Scientist: Our starting design is a 67-residue minibinder against a replication endonuclease from Xanthomonadales, possibly just one domain of it.

The target is: MPWQQFWTLTFRVEEAGRTGGVHPEKADKAFRYFVSCINREIYKARWSQSVEAKGGIQWARGQEFHKDGRLHFHAVAAAPTDDLNRLMSRYQWHEFWFKEFGRNRIEAPRSQLDITGYVSKYVTKGGVVDVSKNFGAWIPPPIDYTRRPVQAEFEQTTRKGSIESLDRGVGAAPLRTGRRNRR

The binder starts as: SEEIDRILEDYNEYAEPDRREIAAILEEARRSGGLSDEAYRRIRRLNRAVSRNETRAQKAVDEVRRR

Predicted structure:
Amino acid sequence: MPWQQFWTLTFRVEEAGRTGGVHPEKADKAFRYFVSCINREIYKARWSQSVEAKGGIQWARGQEFHKDGRLHFHAVAAAPTDDLNRLMSRYQWHEFWFKEFGRNRIEAPRSQLDITGYVSKYVTKGGVVDVSKNFGAWIPPPIDYTRRPVQAEFEQTTRKGSIESLDRGVGAAPLRTGRRNRR
Amino acid sequence: SEEIDRILEDYNEYAEPDRREIAAILEEARRSGGLSDEAYRRIRRLNRAVSRNETRAQKAVDEVRRR
């Protein structure tokens, strides 16, 4: 599968924090909410019914129970119509997850070998593997490594500190999503 | 921390049959060009069962850390 992004998604300890982590069912809901919000931005509010969207972003998710009790998700994701790195700002969606849930990384693969390594090492290793309903229904368009994603252009024009902050989970962008975006 | 490691190991052992079934379903979906509604519902059911076991393991880890 020509996956287009790697997601490492973690959850901060809640303020009531005596459990040391988020329940798996709440984590699953947070993940699906995140995907839904991305789909609504790219493919509009009716993305689940859109022929163009083909059921939305295709994803495969590994779940990891860390020895400190924290739940981590590792996922691979791809859009049906173009390279997901061109369709969404990694900076904006990094900030979204950071504000809502915790630290995270959203990365582009460097090669097909990088994709195969990430999947075997993080997605399928040792955890619960879940998938989008449309898993396997279509082959994503391959990444054009000669084109620069929007976030890469932004990183090239900003200071080093700003680039580190973007990749290390510094929250800045407000949430712009609802359950249904009409606009 | 040896107790926490054992809790996590026990969880992984209980989850292993369900992981194998999920992997088999996903491999078939790759060959056949998608998931049937039934196969998708089966994956969701298996994941919920594993998530319950994870919740138990997480509570046990939290309890060890309170000591």

How does it sit?

Colleague: Two helices lie against the target. In the first, Leu26 rests on the target's Val129, Val131 and Phe135. In the second, Arg44 forms salt bridges with the target's Asp28 and Asp130, and Gln58 meets its Phe65. All structures and binding changes here are predictions, not measurements.

Scientist: What happens with L26K and Y40R? Leu26 has that hydrophobic patch, and Tyr40 touches the target's Lys133 and hydrogen-bonds to its Arg32.

Colleague: The predicted effect is strongly negative, and no reliable binding arrangement emerges. Plausibly, lysine's charge suits the greasy patch poorly and arginine is repelled by its positive neighbors. Either could be responsible.

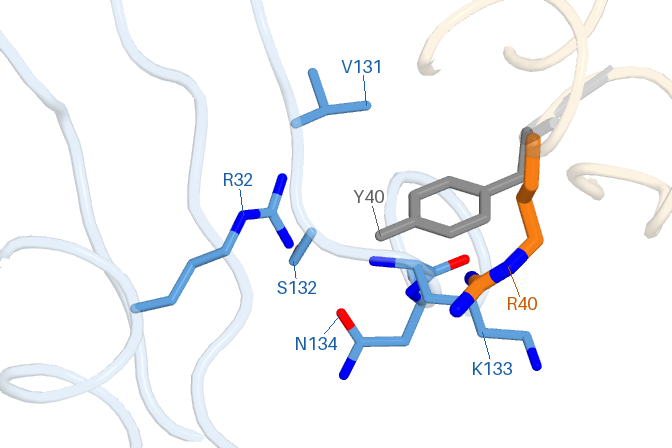
Y40R overlaid on the earlier pose near the target's Arg32 and Lys133, with the old side chain gray, the new one orange and target residues blue. The close-ups each come from a single predicted structure, whose polar contacts are dashed; the text follows the consensus of the predictions, so the two can differ.

Scientist: And E27L? Glu27, in the first helix, has no consistent contact with the target.

Colleague: That is computed to be favorable, and it becomes the best design so far. Leu27 makes no lasting contact either. The binder's Ser51 gains a hydrogen bond to the target's Gln63 while two contacts elsewhere fade, but nothing clearly explains the gain.

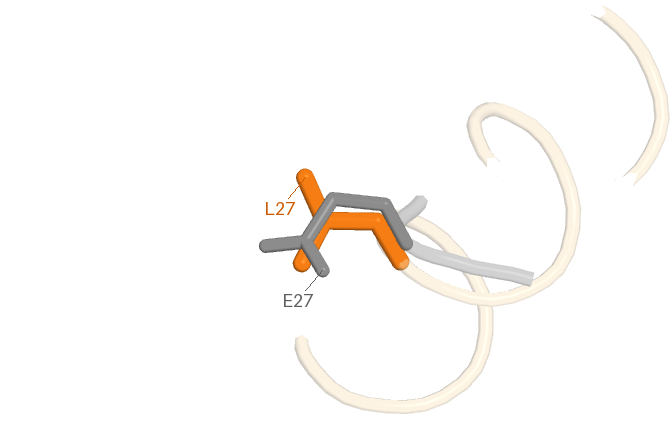
E27L, with no target residue near enough to draw.

Scientist: On top of that, take S51T and D62N in the second helix. Ser51 has that bond to Gln63, and Asp62 has no regular partner.

Colleague: The predicted effect is positive, so both carry forward. Thr51 keeps the bond and also touches the target's Pro24, while Asn62 stays unengaged. Threonine probably fits because it adds a methyl group without giving up the hydroxyl, though D62N may contribute.

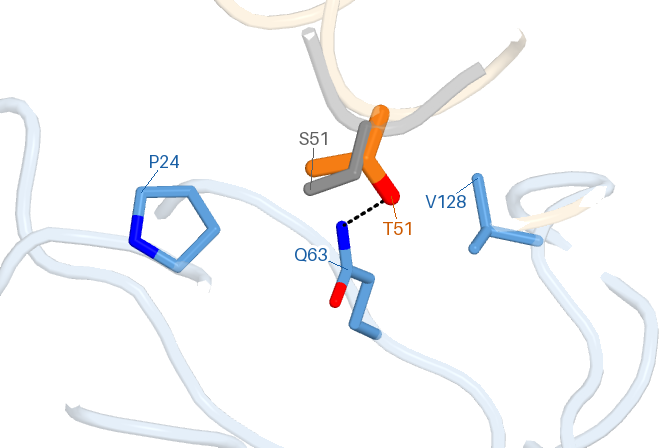
S51T beside the target's Pro24 and Gln63.

Scientist: What about I22F with A29F? In the first helix, Ile22 grazes the target's Val129, and Ala29 sits against its Phe135.

Colleague: The pair is computed to be highly unfavorable, leaving the binder's placement uncertain. There may be no room for one or both rings.

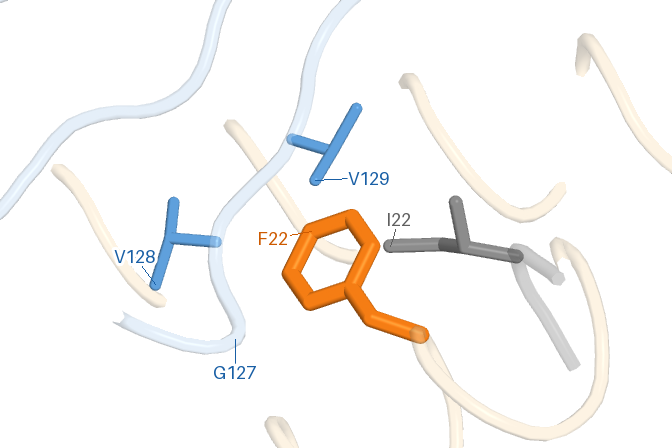
I22F near the target's Gly127, Val128 and Val129.

Scientist: Consider L26R and I43G. Leu26 contacts the target's Val131 and Phe135, and Ile43, in the second helix, brushes its residues 129 to 131.

Colleague: Here the predicted effect is very negative, with no dependable model of the complex. Arginine brings charge to a hydrophobic patch, and glycine removes a side chain and tends to destabilize helices. Both could hurt.

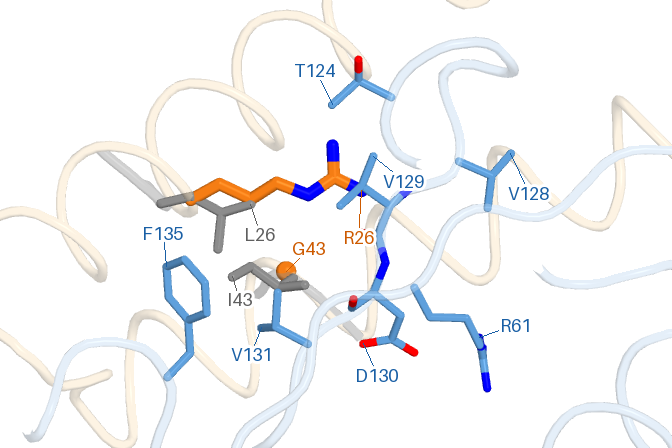
L26R and I43G overlaid on the earlier pose, by the target's Val129, Val131 and Phe135.

Scientist: How do D37S and T51I fare? Asp37 forms a salt bridge with the target's Lys133, and Thr51 meets its Pro24 and Gln63.

Colleague: They are computed to be unfavorable. Ser37 loses the bridge. Ile51 touches the target's Pro24, Glu25 and Asp28 but cannot hydrogen-bond to Gln63. Giving up either polar link could account for it.

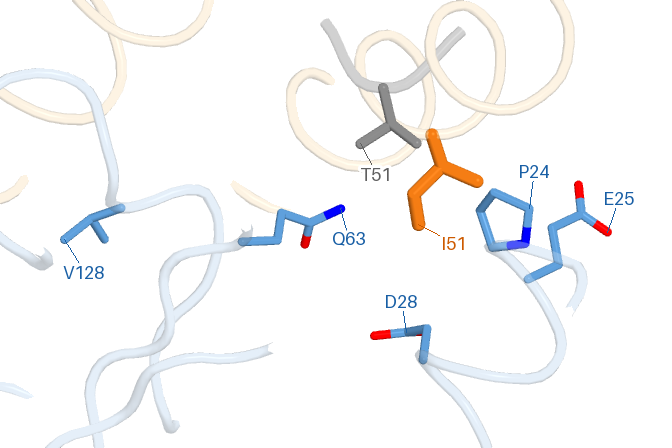
T51I among the target's Pro24, Glu25, Asp28 and Gln63.

Scientist: And L35W with T51Y, again replacing that threonine? Leu35, in the connecting loop, lightly touches the target's Val131 to Lys133 and Phe135.

Colleague: The predicted effect is large and negative. Trp35 lies against the target's Val131 and Phe135 and bonds to its Lys133 backbone. Tyr51 trades Pro24 and Gln63 for other partners, including hydrogen bonds to the target's Arg61 and Asp130. The binder shifts, and its Leu26 and Arg30 lose Phe135, so the added bulk may displace it.

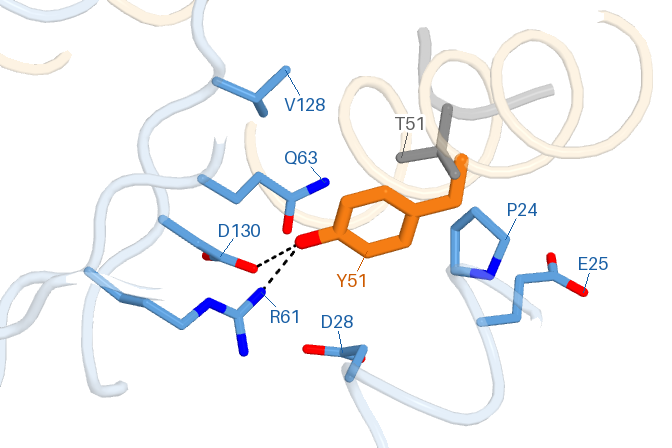
T51Y with the target's Glu25, Asp28, Arg61 and Asp130.

Scientist: Take R30A and R44E. Arg30 leans on the target's Phe135. Arg44 bridges its Asp28 and Asp130, though it also lies against the like-charged Arg32.

Colleague: That combination is computed to be strongly unfavorable. Ala30 hardly reaches Phe135, Glu44 has no steady partner, and the binder moves. Putting a negative charge by two aspartates is a likely cause, although the shorter residue at 30 may matter too.

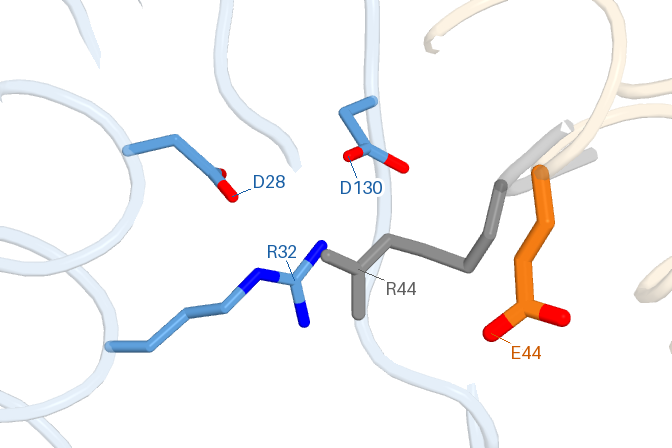
R44E by the target's Asp28, Arg32 and Asp130.

Scientist: What does T55L do alone? Thr55, in the second helix, only skims the target's Pro24 and Phe65.

Colleague: The predicted effect is roughly neutral, so threonine stays. Leu55 makes fuller contact with both, but apparently that is not enough.

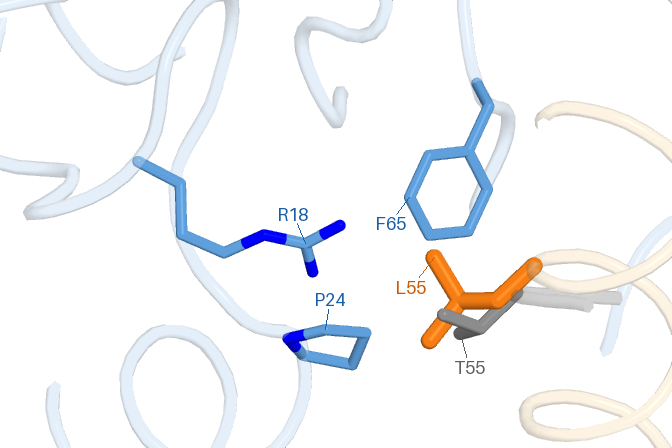
T55L near the target's Pro24 and Phe65.

Scientist: Then T55Y at the same spot, together with L8I? Leu8, in the first helix, has no steady contact in the best design so far.

Colleague: This design is computed to be favorable, and both swaps are kept. Tyr55 lies against the target's His23, Pro24 and Phe65, while Ile8 remains unengaged. A broad aromatic ring may cover those ring-shaped residues better than leucine does, but I cannot exclude a contribution from L8I.

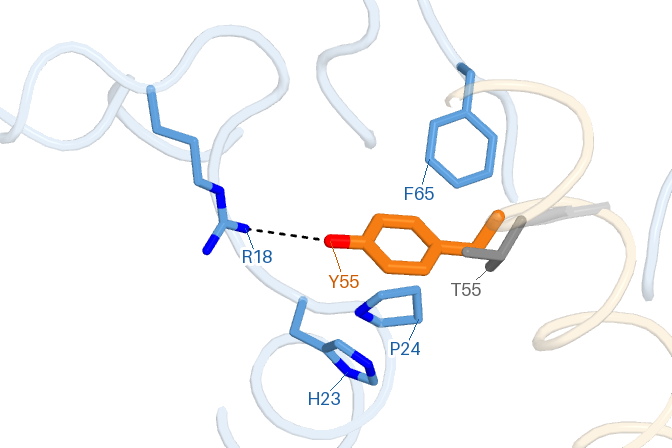
T55Y with the target's His23, Pro24 and Phe65.

Scientist: How about N47M and V61I in the second helix? Asn47 touches the target's Val128 and Asp130 and hydrogen-bonds to its Val129 backbone. Val61 currently has no consistent partner.

Colleague: Their predicted effect is negative. Met47 contacts all three residues but loses the hydrogen bond. Ile61 reaches the target's Phe65, which the binder's Tyr55 loses. Either loss might outweigh the new contacts.

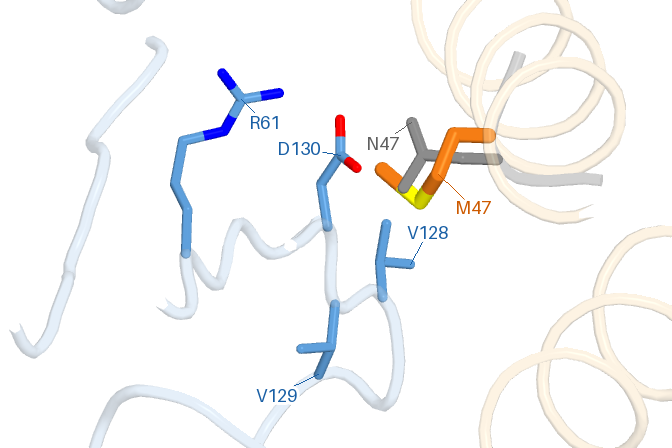
N47M along the target's Val128, Val129 and Asp130.

Scientist: Suppose the same Asn47 swap, N47M, comes with L26I, where leucine meets the target's Val131 and Phe135?

Colleague: Predicted binding is about unchanged, and neither swap is adopted. Ile26 keeps those contacts and adds the target's Val129, while Met47 again lacks the backbone bond. The binder shifts, and its Arg44 loses the bridge to Asp28. Isoleucine seems tolerated, perhaps because it matches leucine's size and greasiness, and Asn47's bond appears dispensable in this setting.

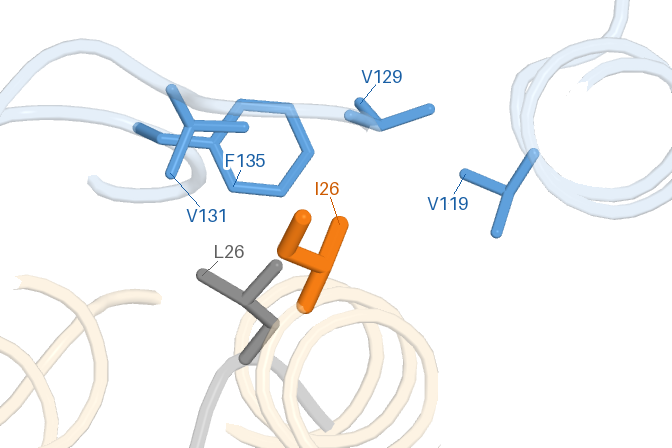
L26I by the target's Val129, Val131 and Phe135.

Scientist: And L26W with Y55S? Leucine has the same partners, and Tyr55 covers the target's His23, Pro24 and Phe65.

Colleague: They are computed to be unfavorable by a wide margin. Trp26 extends to the target's Thr124 and Val129, but the binder's Asp37 loses its salt bridge and Tyr40 its hydrogen bond. Ser55 just grazes His23 and Pro24. Too much bulk at 26, too little at 55, or both could explain it.

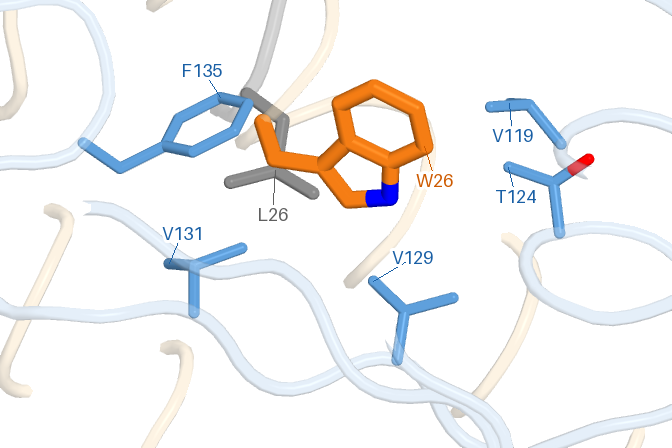
L26W among the target's Thr124, Val129, Val131 and Phe135.

Scientist: What if that tyrosine changes through Y55Q, alongside R52Q? Arg52, in the same helix, has no lasting target contact.

Colleague: A negative effect is predicted. Gln52 has no partner either, Gln55 retains only the target's Pro24, and the binder's Thr51 loses its bond to Gln63. This fits a preference for a ring at 55, without isolating it.

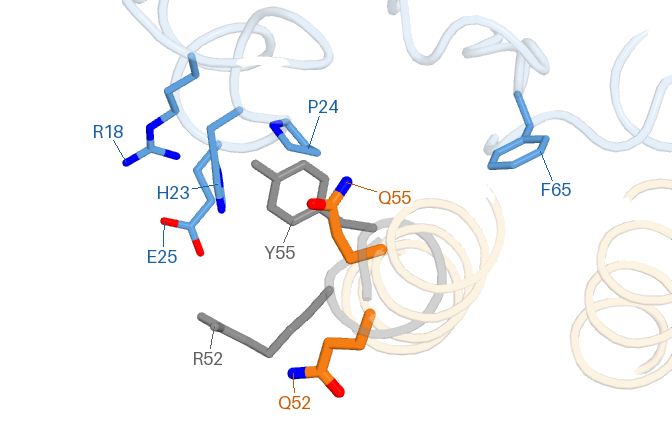
Y55Q and R52Q near the target's His23, Pro24 and Phe65.

Scientist: What about L26F and R44H? Leu26 sits on the target's Val131 and Phe135, and Arg44 pairs with its Asp28 and Asp130.

Colleague: The result is computed to be very unfavorable. Phe26 spreads further, reaching the target's Ala60, Val119, Thr124 and Val129. His44 has only a hydrogen bond to Asp130, and the binder's Gly34 loses its backbone bond to the target's Gly136. Shorter, mostly uncharged histidine is probably a poor substitute for arginine, and the ring at 26 may crowd the site.

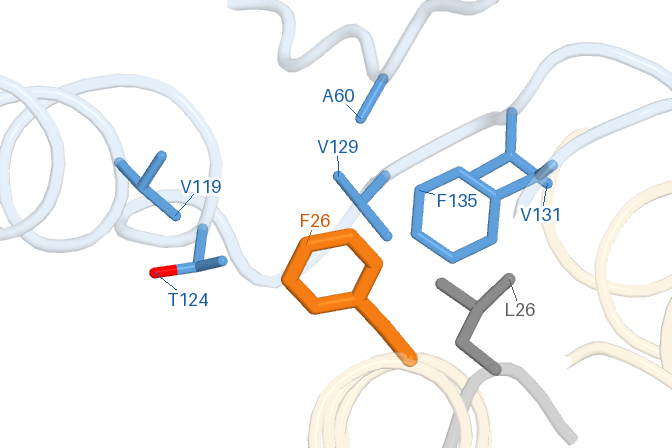
L26F with the target's Ala60, Val119, Thr124, Val129, Val131 and Phe135.

Scientist: And R19Y with E54M? Arg19, in the first helix, hydrogen-bonds to the target's Gly126 backbone. Glu54, in the second, bonds to its Gln63 and touches its Phe65.

Colleague: The predicted effect comes out negative. Tyr19 rests on the target's Gly127 and Val128, and Met54 keeps Phe65, but both hydrogen bonds disappear. Nonpolar contact seems not to make up for them.

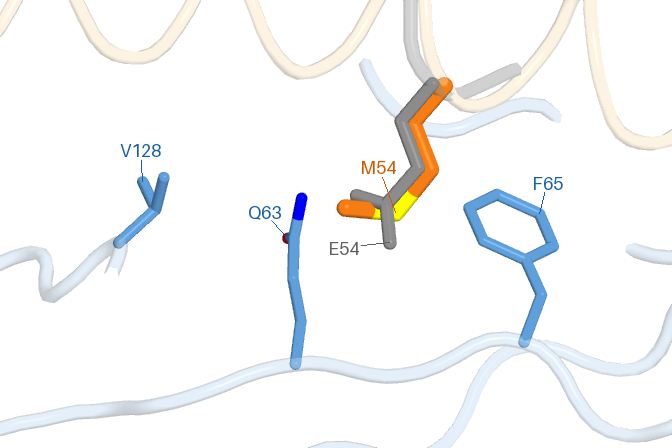
E54M near the target's Gln63 and Phe65.

Scientist: Which design is best overall?

Colleague: The one carrying L8I, E27L, S51T, T55Y and D62N. Against the start, it is computed to be strongly favorable, with a confidently modelled interface.

Its sequence is: SEEIDRIIEDYNEYAEPDRREIAAILLEARRSGGLSDEAYRRIRRLNRAVTRNEYRAQKAVNEVRRR

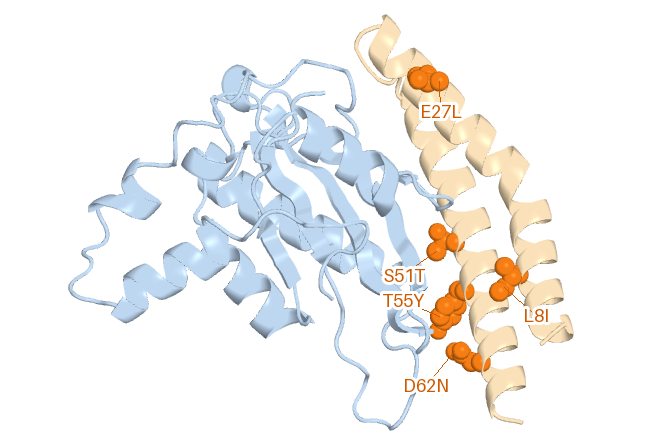
The final complex, with the target pale blue, the binder pale orange and side chains that differ from the start as orange spheres.

Scientist: So what does this target want from a binder?

Colleague: Most swaps came in pairs, so single-position preferences are inferences. The predictions favor a medium-sized aliphatic residue at binder position 26, against the target's Val131 and Phe135, with Ala29 and Arg30 alongside. They favor arginine at 44 for the target's two aspartates, aspartate at 37 for its Lys133, and tyrosine at 40 by its Arg32. Position 51 suits a small hydroxyl-bearing residue that bonds to the target's Gln63, and 55 an aromatic ring over its His23, Pro24 and Phe65. The hydrogen bonds from the binder's Arg19 and Glu54 look worth keeping.

The predictions argue against charge or large rings at 26, extra bulk around 22, 29, 35 and 51, and trading well-placed polar links for more nonpolar contact.